How does a small protein grip a helical surface where oily side chains lie among acids and amides? That is the problem posed by this site on a Helicobacter plasmid stabilization system protein. Covering nonpolar groups is generally favorable, but polar groups covered along with them lose their water and need new partners.

The target sequence, which may be one domain of the protein: MQISFSKHFSTSLNAILDYIAQHSPSNAESFHNELMAKIHALRSRPKAYRKNPQINQEDIRDLIYKGYVIPFAISKDCITILAIYKSNLWKPTTPKK

The starting design, an 80-residue minibinder: MTLEEILDEMARRGFYPPESYERQRERILRIYRRLSPRKRRRYERAARRILRSLSRIPDESVLYPYIKLAVIAERLARER

Predicted starting complex, target first:
Amino acid sequence: MQISFSKHFSTSLNAILDYIAQHSPSNAESFHNELMAKIHALRSRPKAYRKNPQINQEDIRDLIYKGYVIPFAISKDCITILAIYKSNLWKPTTPKK
Amino acid sequence: MTLEEILDEMARRGFYPPESYERQRERILRIYRRLSPRKRRRYERAARRILRSLSRIPDESVLYPYIKLAVIAERLARER
């Protein structure tokens, strides 16, 4: 089973890593490496993760890491990492399809 | 290749926003200039290795190679 990264995910991750690295390159390295390990572990049991409540699609699940939400799509031979964003419970945002 | 040439080539391959690149570049060069000649040679070898492997790094983060280089520079600066 293959892992694929969307451009949206990659752009967001770069911004997060840049922010962390301004204070601590070592913390940015750890964040990157820990996140990648968790993403690769999705291959084992991807459907054991909960469905994304903001994306109304059956095969989209969430990985949670350090307060970030990382939605991913499950297909026959691939897991596609769609985004990474900070969970924000304050905003009254209507989910989009 | 000089260290500056290696860093500039990594930036060209990544197309990363200039401010982010310049922050990591300036951090790396500041530390490098204080390293002993032996540590500078060790660092240059590590930087060349990373540049050679860029086509093998997953596309999840083009900034990550600069972060890795900054971490290596900080570790070498702390070695006795």
């Amino acid at each position: 089973m293959q892992i694929s990264f969307s451009k949206h995910f990659s752009t967001s991750l770069n911004a997060i890593l840049d922010y962390i690295a301004q204070h601590s390159p070592s913390n940015a390295e750890s964040f990157h490496n820990e996140l990648m390990a968790k993403i690769h572990a999705l291959r084992s049991r991807p459907k054991a993760y909960r469905k994304n409540p903001q994306i109304n699609q059956e095969d989209i699940r969430d990985l949670i890491y350090k307060g970030y939400v990382i939605p991913f799509a499950i297909s026959k031979d691939c897991i596609t990492i769609l985004a990474i964003y900070k969970s924000n419970l304050w905003k009254p945002t209507t989910p989009k399809k | 290749m000089t260290l500056e040439e290696i860093l500039d080539e990594m930036a060209r391959r990544g197309f990363y926003p200039p401010e982010s690149y310049e922050r990591q570049r300036e951090r790396i060069l500041r530390i490098y200039r204080r390293l002993s000649p032996r540590k500078r040679r060790r660092y240059e070898r590590a930087a060349r290795r990373i540049l050679r492997s860029l086509s093998r790094i997953p596309d999840e983060s083009v900034l990550y190679p600069y972060i890795k280089l900054a971490v290596i520079a900080e570790r070498l600066a702390r070695e006795r």

All structures and binding effects described here are computed, and none is measured.

At the start, the binder's fourth helix lies against the target from N14 to N33, and the loop before it reaches target F5, L13 and M36. Binder S20, R23 and R27, from an earlier loop and the second helix, meet the target between D18 and P25. Each step mutates the running best, which is initially this design.

Is there any binding benefit from S61→V together with E74→W? None; the pair is predicted to be a large liability. Binder S61, in the loop, rests against target L13 and hydrogen-bonds to N14, while binder E74, in the fourth helix, touches target P25. The mutant cannot be placed reliably on the target. Valine lacks serine's hydroxyl and tryptophan adds much bulk, so either could be responsible.

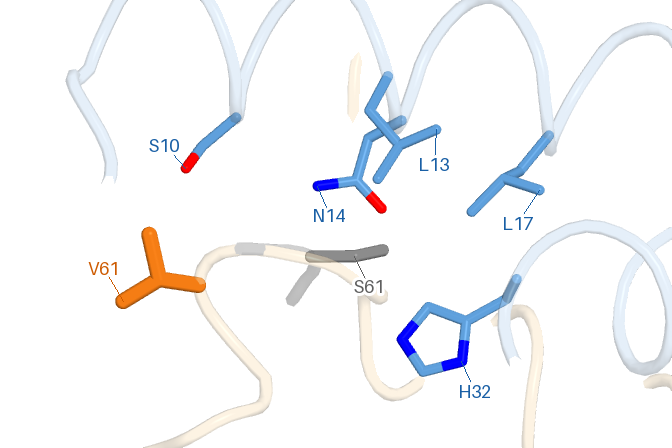
Binder S61→V is shown near target L13, N14 and H32, with the old side chain gray, the new one orange and target residues blue. Each close-up shows one of several predicted models, with close polar atoms joined by dashes; the text follows the consensus of the predictions, so the two can differ.

Does Y64→M disrupt the binder's association with the target? No, predicted association is strongly promoted, and this becomes the running best. In the fourth helix, tyrosine lies against target E29 and H32 and hydrogen-bonds to N33. Methionine keeps the packing without that bond, and binder S61 replaces E60 as the hydrogen-bond partner of target H32. A slim, flexible, nonpolar chain may fit here better than a rigid ring.

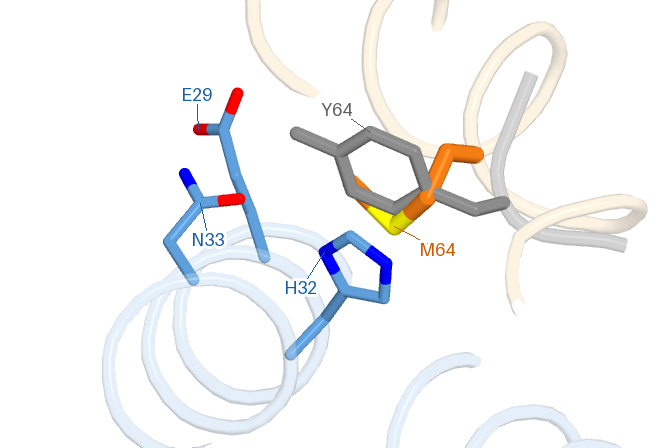
Binder Y64→M is shown with target E29, H32 and N33.

Should V71→R be avoided? Yes, modelled binding drops. Farther along the same helix, valine touches target P25 and E29. Arginine reaches target S26 and forms a salt bridge with E29 but leaves P25, and binder R27 loses its hydrogen bond to the backbone of target Q22. The new charge pair apparently does not repay those losses.

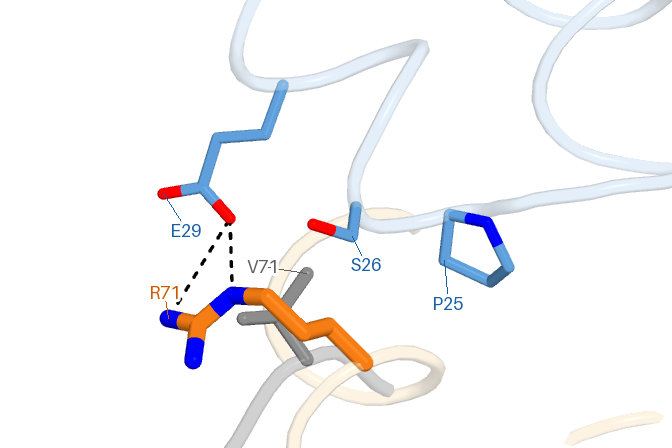
Binder V71→R is shown with target P25, S26 and E29.

Does binding gain anything from P17→D with A70→W? No, the computed penalty is large. Binder P17, in a loop, only grazes target D18, and aspartate finds no lasting partner. In the fourth helix, tryptophan adds target A21 to alanine's contact with P25, but binder R27 loses its hold on target Q22 and P25. Crowding by the ring and repulsion between the aspartates are both plausible causes.

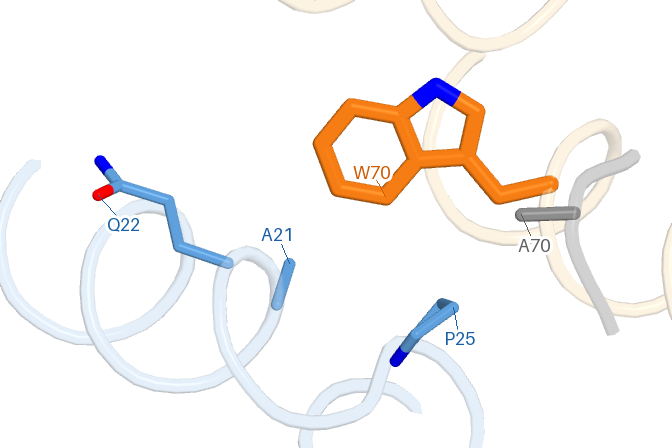
Binder A70→W is shown with target A21, Q22 and P25.

Do Q24→V and E60→P together disrupt association? Yes, predicted association weakens. In the second helix, valine cannot reproduce glutamine's hydrogen bond to the backbone of target A21. In the loop, proline keeps target F5 and S10, trades M36 for F9 and makes a backbone hydrogen bond to H32. The whole binder shifts, with its M64 moving from target E29 to N14, so one or both original residues may help set its position.

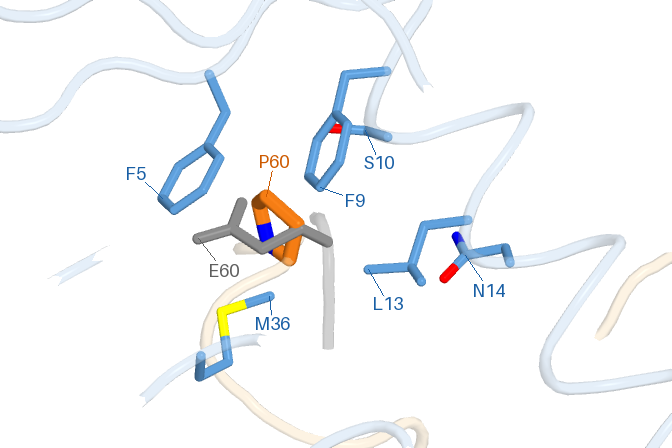
Binder E60→P is shown with target F5, F9, S10 and M36.

Should I67→N be avoided? Yes, expected binding drops sharply. This isoleucine in the fourth helix sits against target A21, A28 and E29, and with asparagine no dependable bound arrangement emerges. The target's alanines offer methyl groups, which suit a hydrocarbon but probably leave an amide without partners.

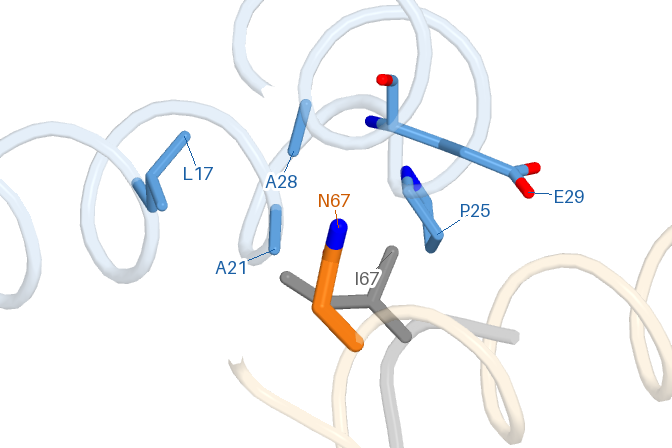
Binder I67→N is shown with target L17, A21, P25, A28 and E29.

Is there any benefit from I67→E instead? None; it too is a severe predicted liability, and again the binder's placement is uncertain. Glutamate would bring a charge onto the same nonpolar patch, close to the like charge of target E29. Together, these steps suggest that binder I67 is a hydrophobic anchor.

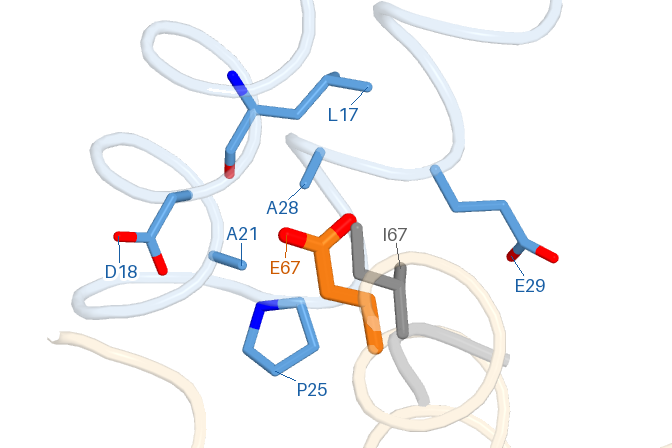
Binder I67→E, laid onto the earlier design's pose, is shown with target L17, A21, A28 and E29.

Does M64→Q disrupt association? Yes, the modelled disruption is large. Glutamine leaves target E29 and H32 to hydrogen-bond with N14, while binder L63 moves from target D18 to the vacated residues. Since glutamine is about the size of methionine, its polarity is the likely trouble.

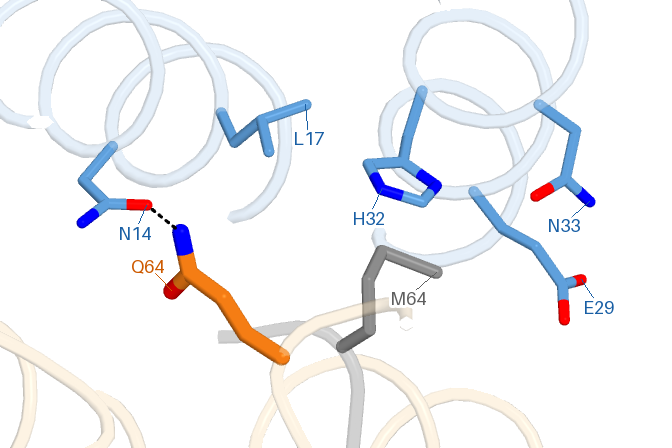
Binder M64→Q is shown with target N14, E29 and H32.

Is E60→D a mutation to avoid? Yes, predicted binding falls. Aspartate keeps the charge and the contacts with target F5 and M36, but meets S10 through a backbone hydrogen bond instead of packing. It also bonds to target H32, while binder S61 switches from that histidine to target N14. The shorter chain may fit less well, though the contacts give no clear cause.

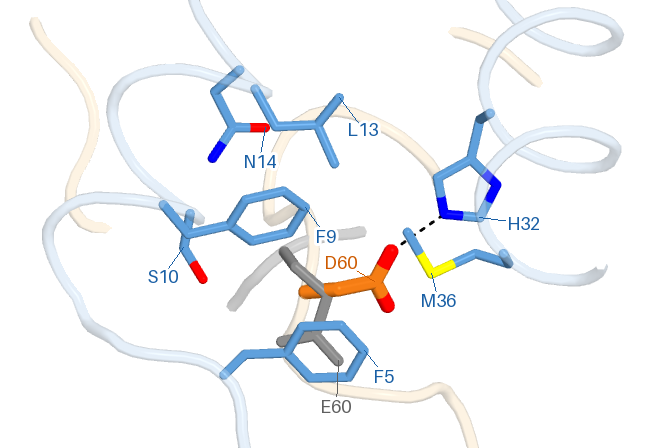
Binder E60→D is shown with target F5, S10, H32 and M36.

Is there any binding benefit from L63→A with V71→A? Yes, there is a predicted benefit, and both join M64 in the running best. Leucine 63 touches target N14, L17 and D18, whereas alanine settles against N14 with a backbone hydrogen bond. Alanine 71 keeps target P25 and exchanges E29 for S26. Meanwhile, binder P18 comes to rest on target D18, and binder E19 and S20 gain backbone hydrogen bonds to it. Smaller side chains on the fourth helix may let this loop approach, although neither mutation can be credited alone.

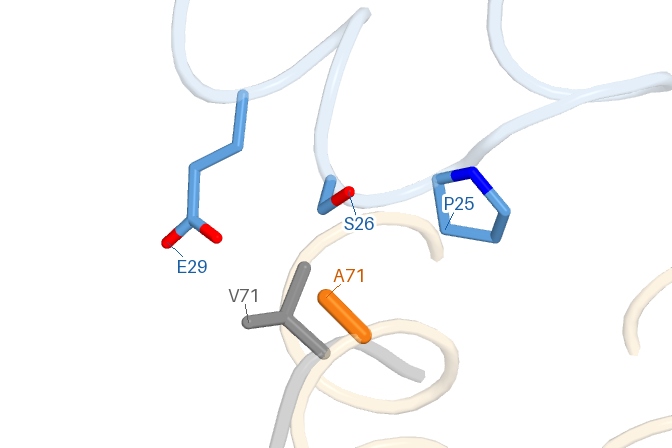
Binder V71→A is shown with target P25, S26 and E29.

Does A63→W disrupt association? Yes, computed association is far weaker. Tryptophan still touches target N14 but loses the backbone hydrogen bond, and binder P18, E19 and S20 give up their new contacts with target D18. This supports the idea that bulk at position 63 holds the loop away.

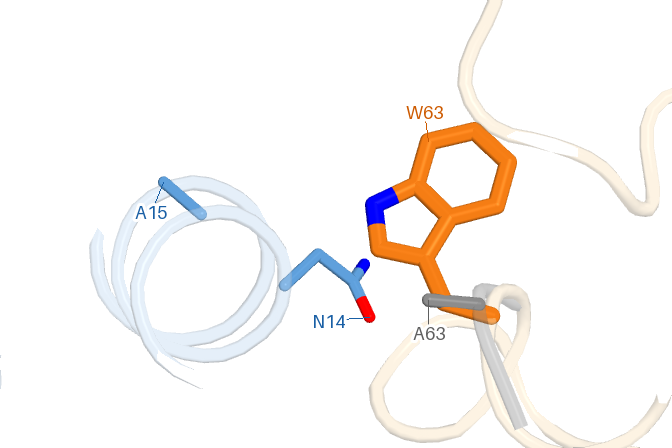
Binder A63→W is shown with target N14 and A15.

Should A71→S be avoided? Not necessarily; it is predicted to be about neutral, and the running best keeps alanine. Serine stays on target P25 and replaces the S26 contact with a hydrogen bond to E29. As with arginine here, a polar link to that glutamate brings no evident gain, perhaps because water serves it just as well.

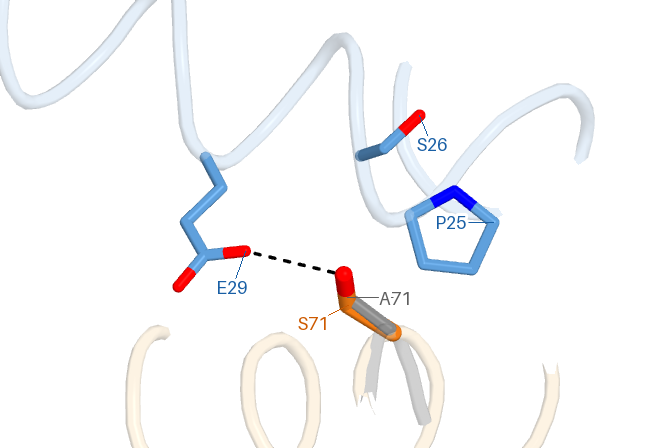
Binder A71→S is shown with target P25, S26 and E29.

Does R23→A with A70→M bring any benefit? No, the pair is a predicted liability. Binder R23, in the second helix, by now only brushes target Q22, and alanine makes no persistent contact. Methionine 70 touches target P25, as alanine does. The clearer change lies in binder residues 18 to 20, which lose packing and backbone bonds to target D18, possibly an indirect effect of either mutation.

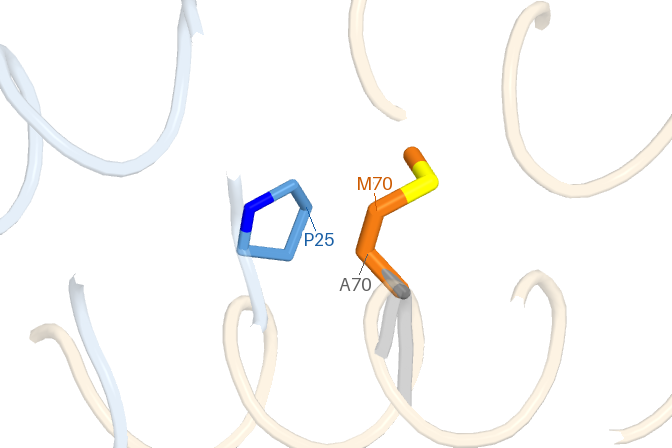
Binder A70→M is shown with target P25.

Does E60→L disrupt association? Yes, and severely so in the prediction. Leucine retains target F5, S10 and M36 and the backbone hydrogen bond to N14, losing only F9. So small a change hardly explains the result. Glutamate's charge or unbranched reach may matter, even among largely nonpolar neighbors.

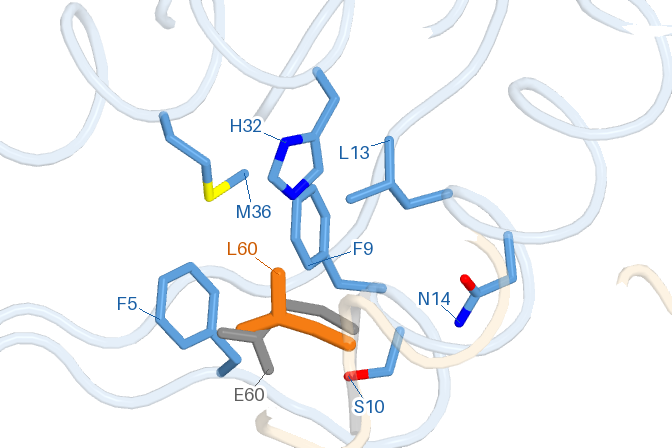
Binder E60→L is shown with target F5, F9, S10, N14 and M36.

Should E60→V combined with A63→L be avoided? Yes, modelled binding declines. Valine keeps target F5, F9 and S10 but misses M36. The restored leucine returns to target D18, which gains a salt bridge with binder R23 but loses contacts with binder P17, P18 and E19. That fits competition between leucine and the loop, although valine may share the blame.

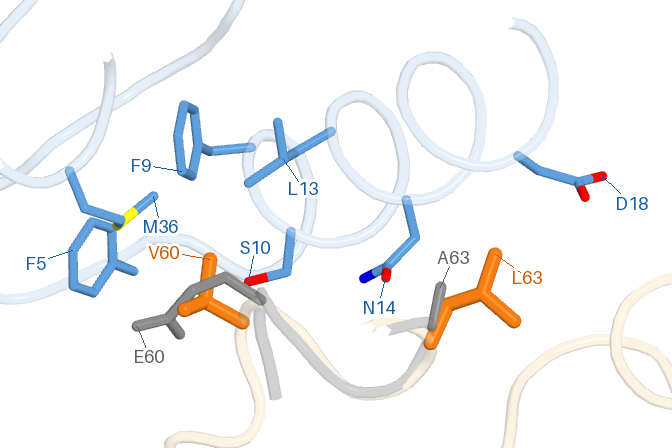
Binder E60→V and A63→L are shown with target F5, F9, N14, D18 and M36.

Is there any benefit from E19→Y? Neither benefit nor harm is predicted, so glutamate stays. Tyrosine preserves this loop position's backbone hydrogen bond to target D18 and adds packing against A15 and D18. Elsewhere, binder D59 loses its bond to target N14, and binder E60 slips off target F9 and S10. The gains and losses may cancel.

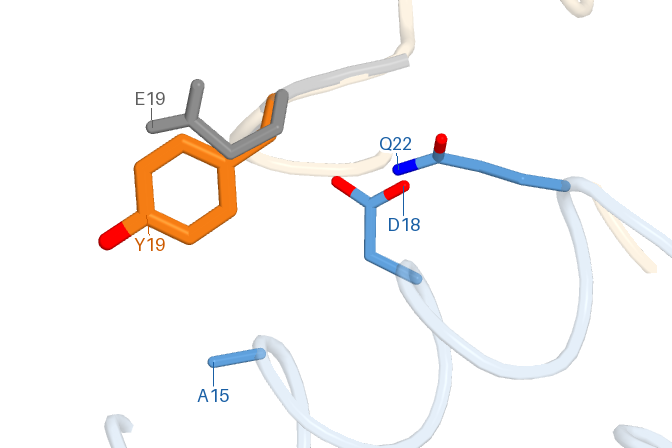
Binder E19→Y is shown with target A15, D18 and Q22.

Do P18→Y and Q24→W together disrupt association? Yes, expected association is greatly weakened. Binder P18 rests on target D18, whereas tyrosine only skims target N14 and A15. Tryptophan lies against target A21 and P25 but lacks glutamine's hydrogen bond to the A21 backbone. Binder E19 and S20 also lose their bonds to target D18, suggesting that one or both rings displace the loop.

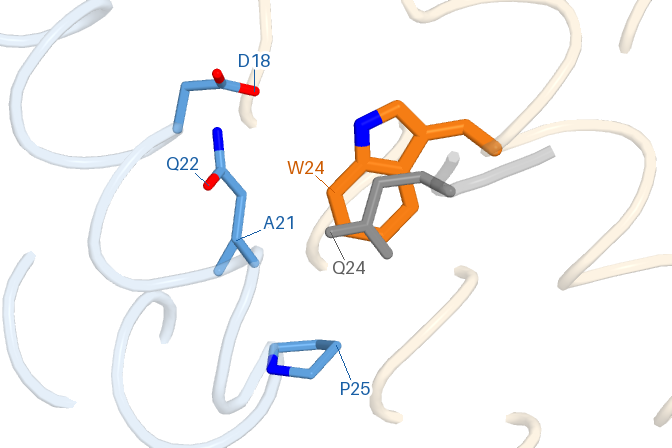
Binder Q24→W is shown with target D18, A21, Q22 and P25.

The best design overall carries L63→A, Y64→M and V71→A. It is predicted to bind far better than the start, and its interface is modelled with confidence.

Its sequence is: MTLEEILDEMARRGFYPPESYERQRERILRIYRRLSPRKRRRYERAARRILRSLSRIPDESVAMPYIKLAAIAERLARER

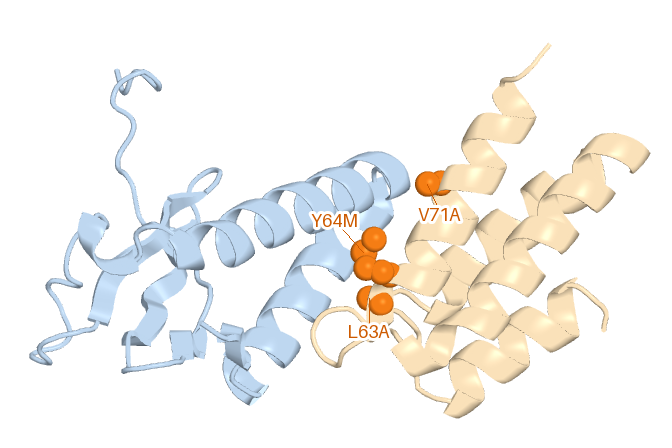
The final complex is shown with the target pale blue, the binder pale orange and the side chains that differ from the start as orange spheres.

For this target, the predictions favor a helix with nonpolar side chains at the center of the interface: binder I67 against target L17, A21, P25 and A28, and a flexible M64 against target L17, E29 and H32. Around these they favor small residues, with alanine at binder position 63 beside target N14, and alanine or serine at 71 beside target P25. Alanine also seems suitable at 70, though larger residues appear there only in paired mutations.

Beyond that helix, the predictions favor glutamate at binder position 60, spanning target F5, F9, S10 and M36, with the nearby backbone hydrogen-bonding to target N14. They also favor keeping binder residues 17 to 20 close around target D18, and binder Q24 and R27 as hydrogen-bond donors to the target backbone around A21. They argue against polar replacements at binder positions 64 and 67, bulk at 63, arginine at 71, and a shorter or purely hydrophobic side chain at 60.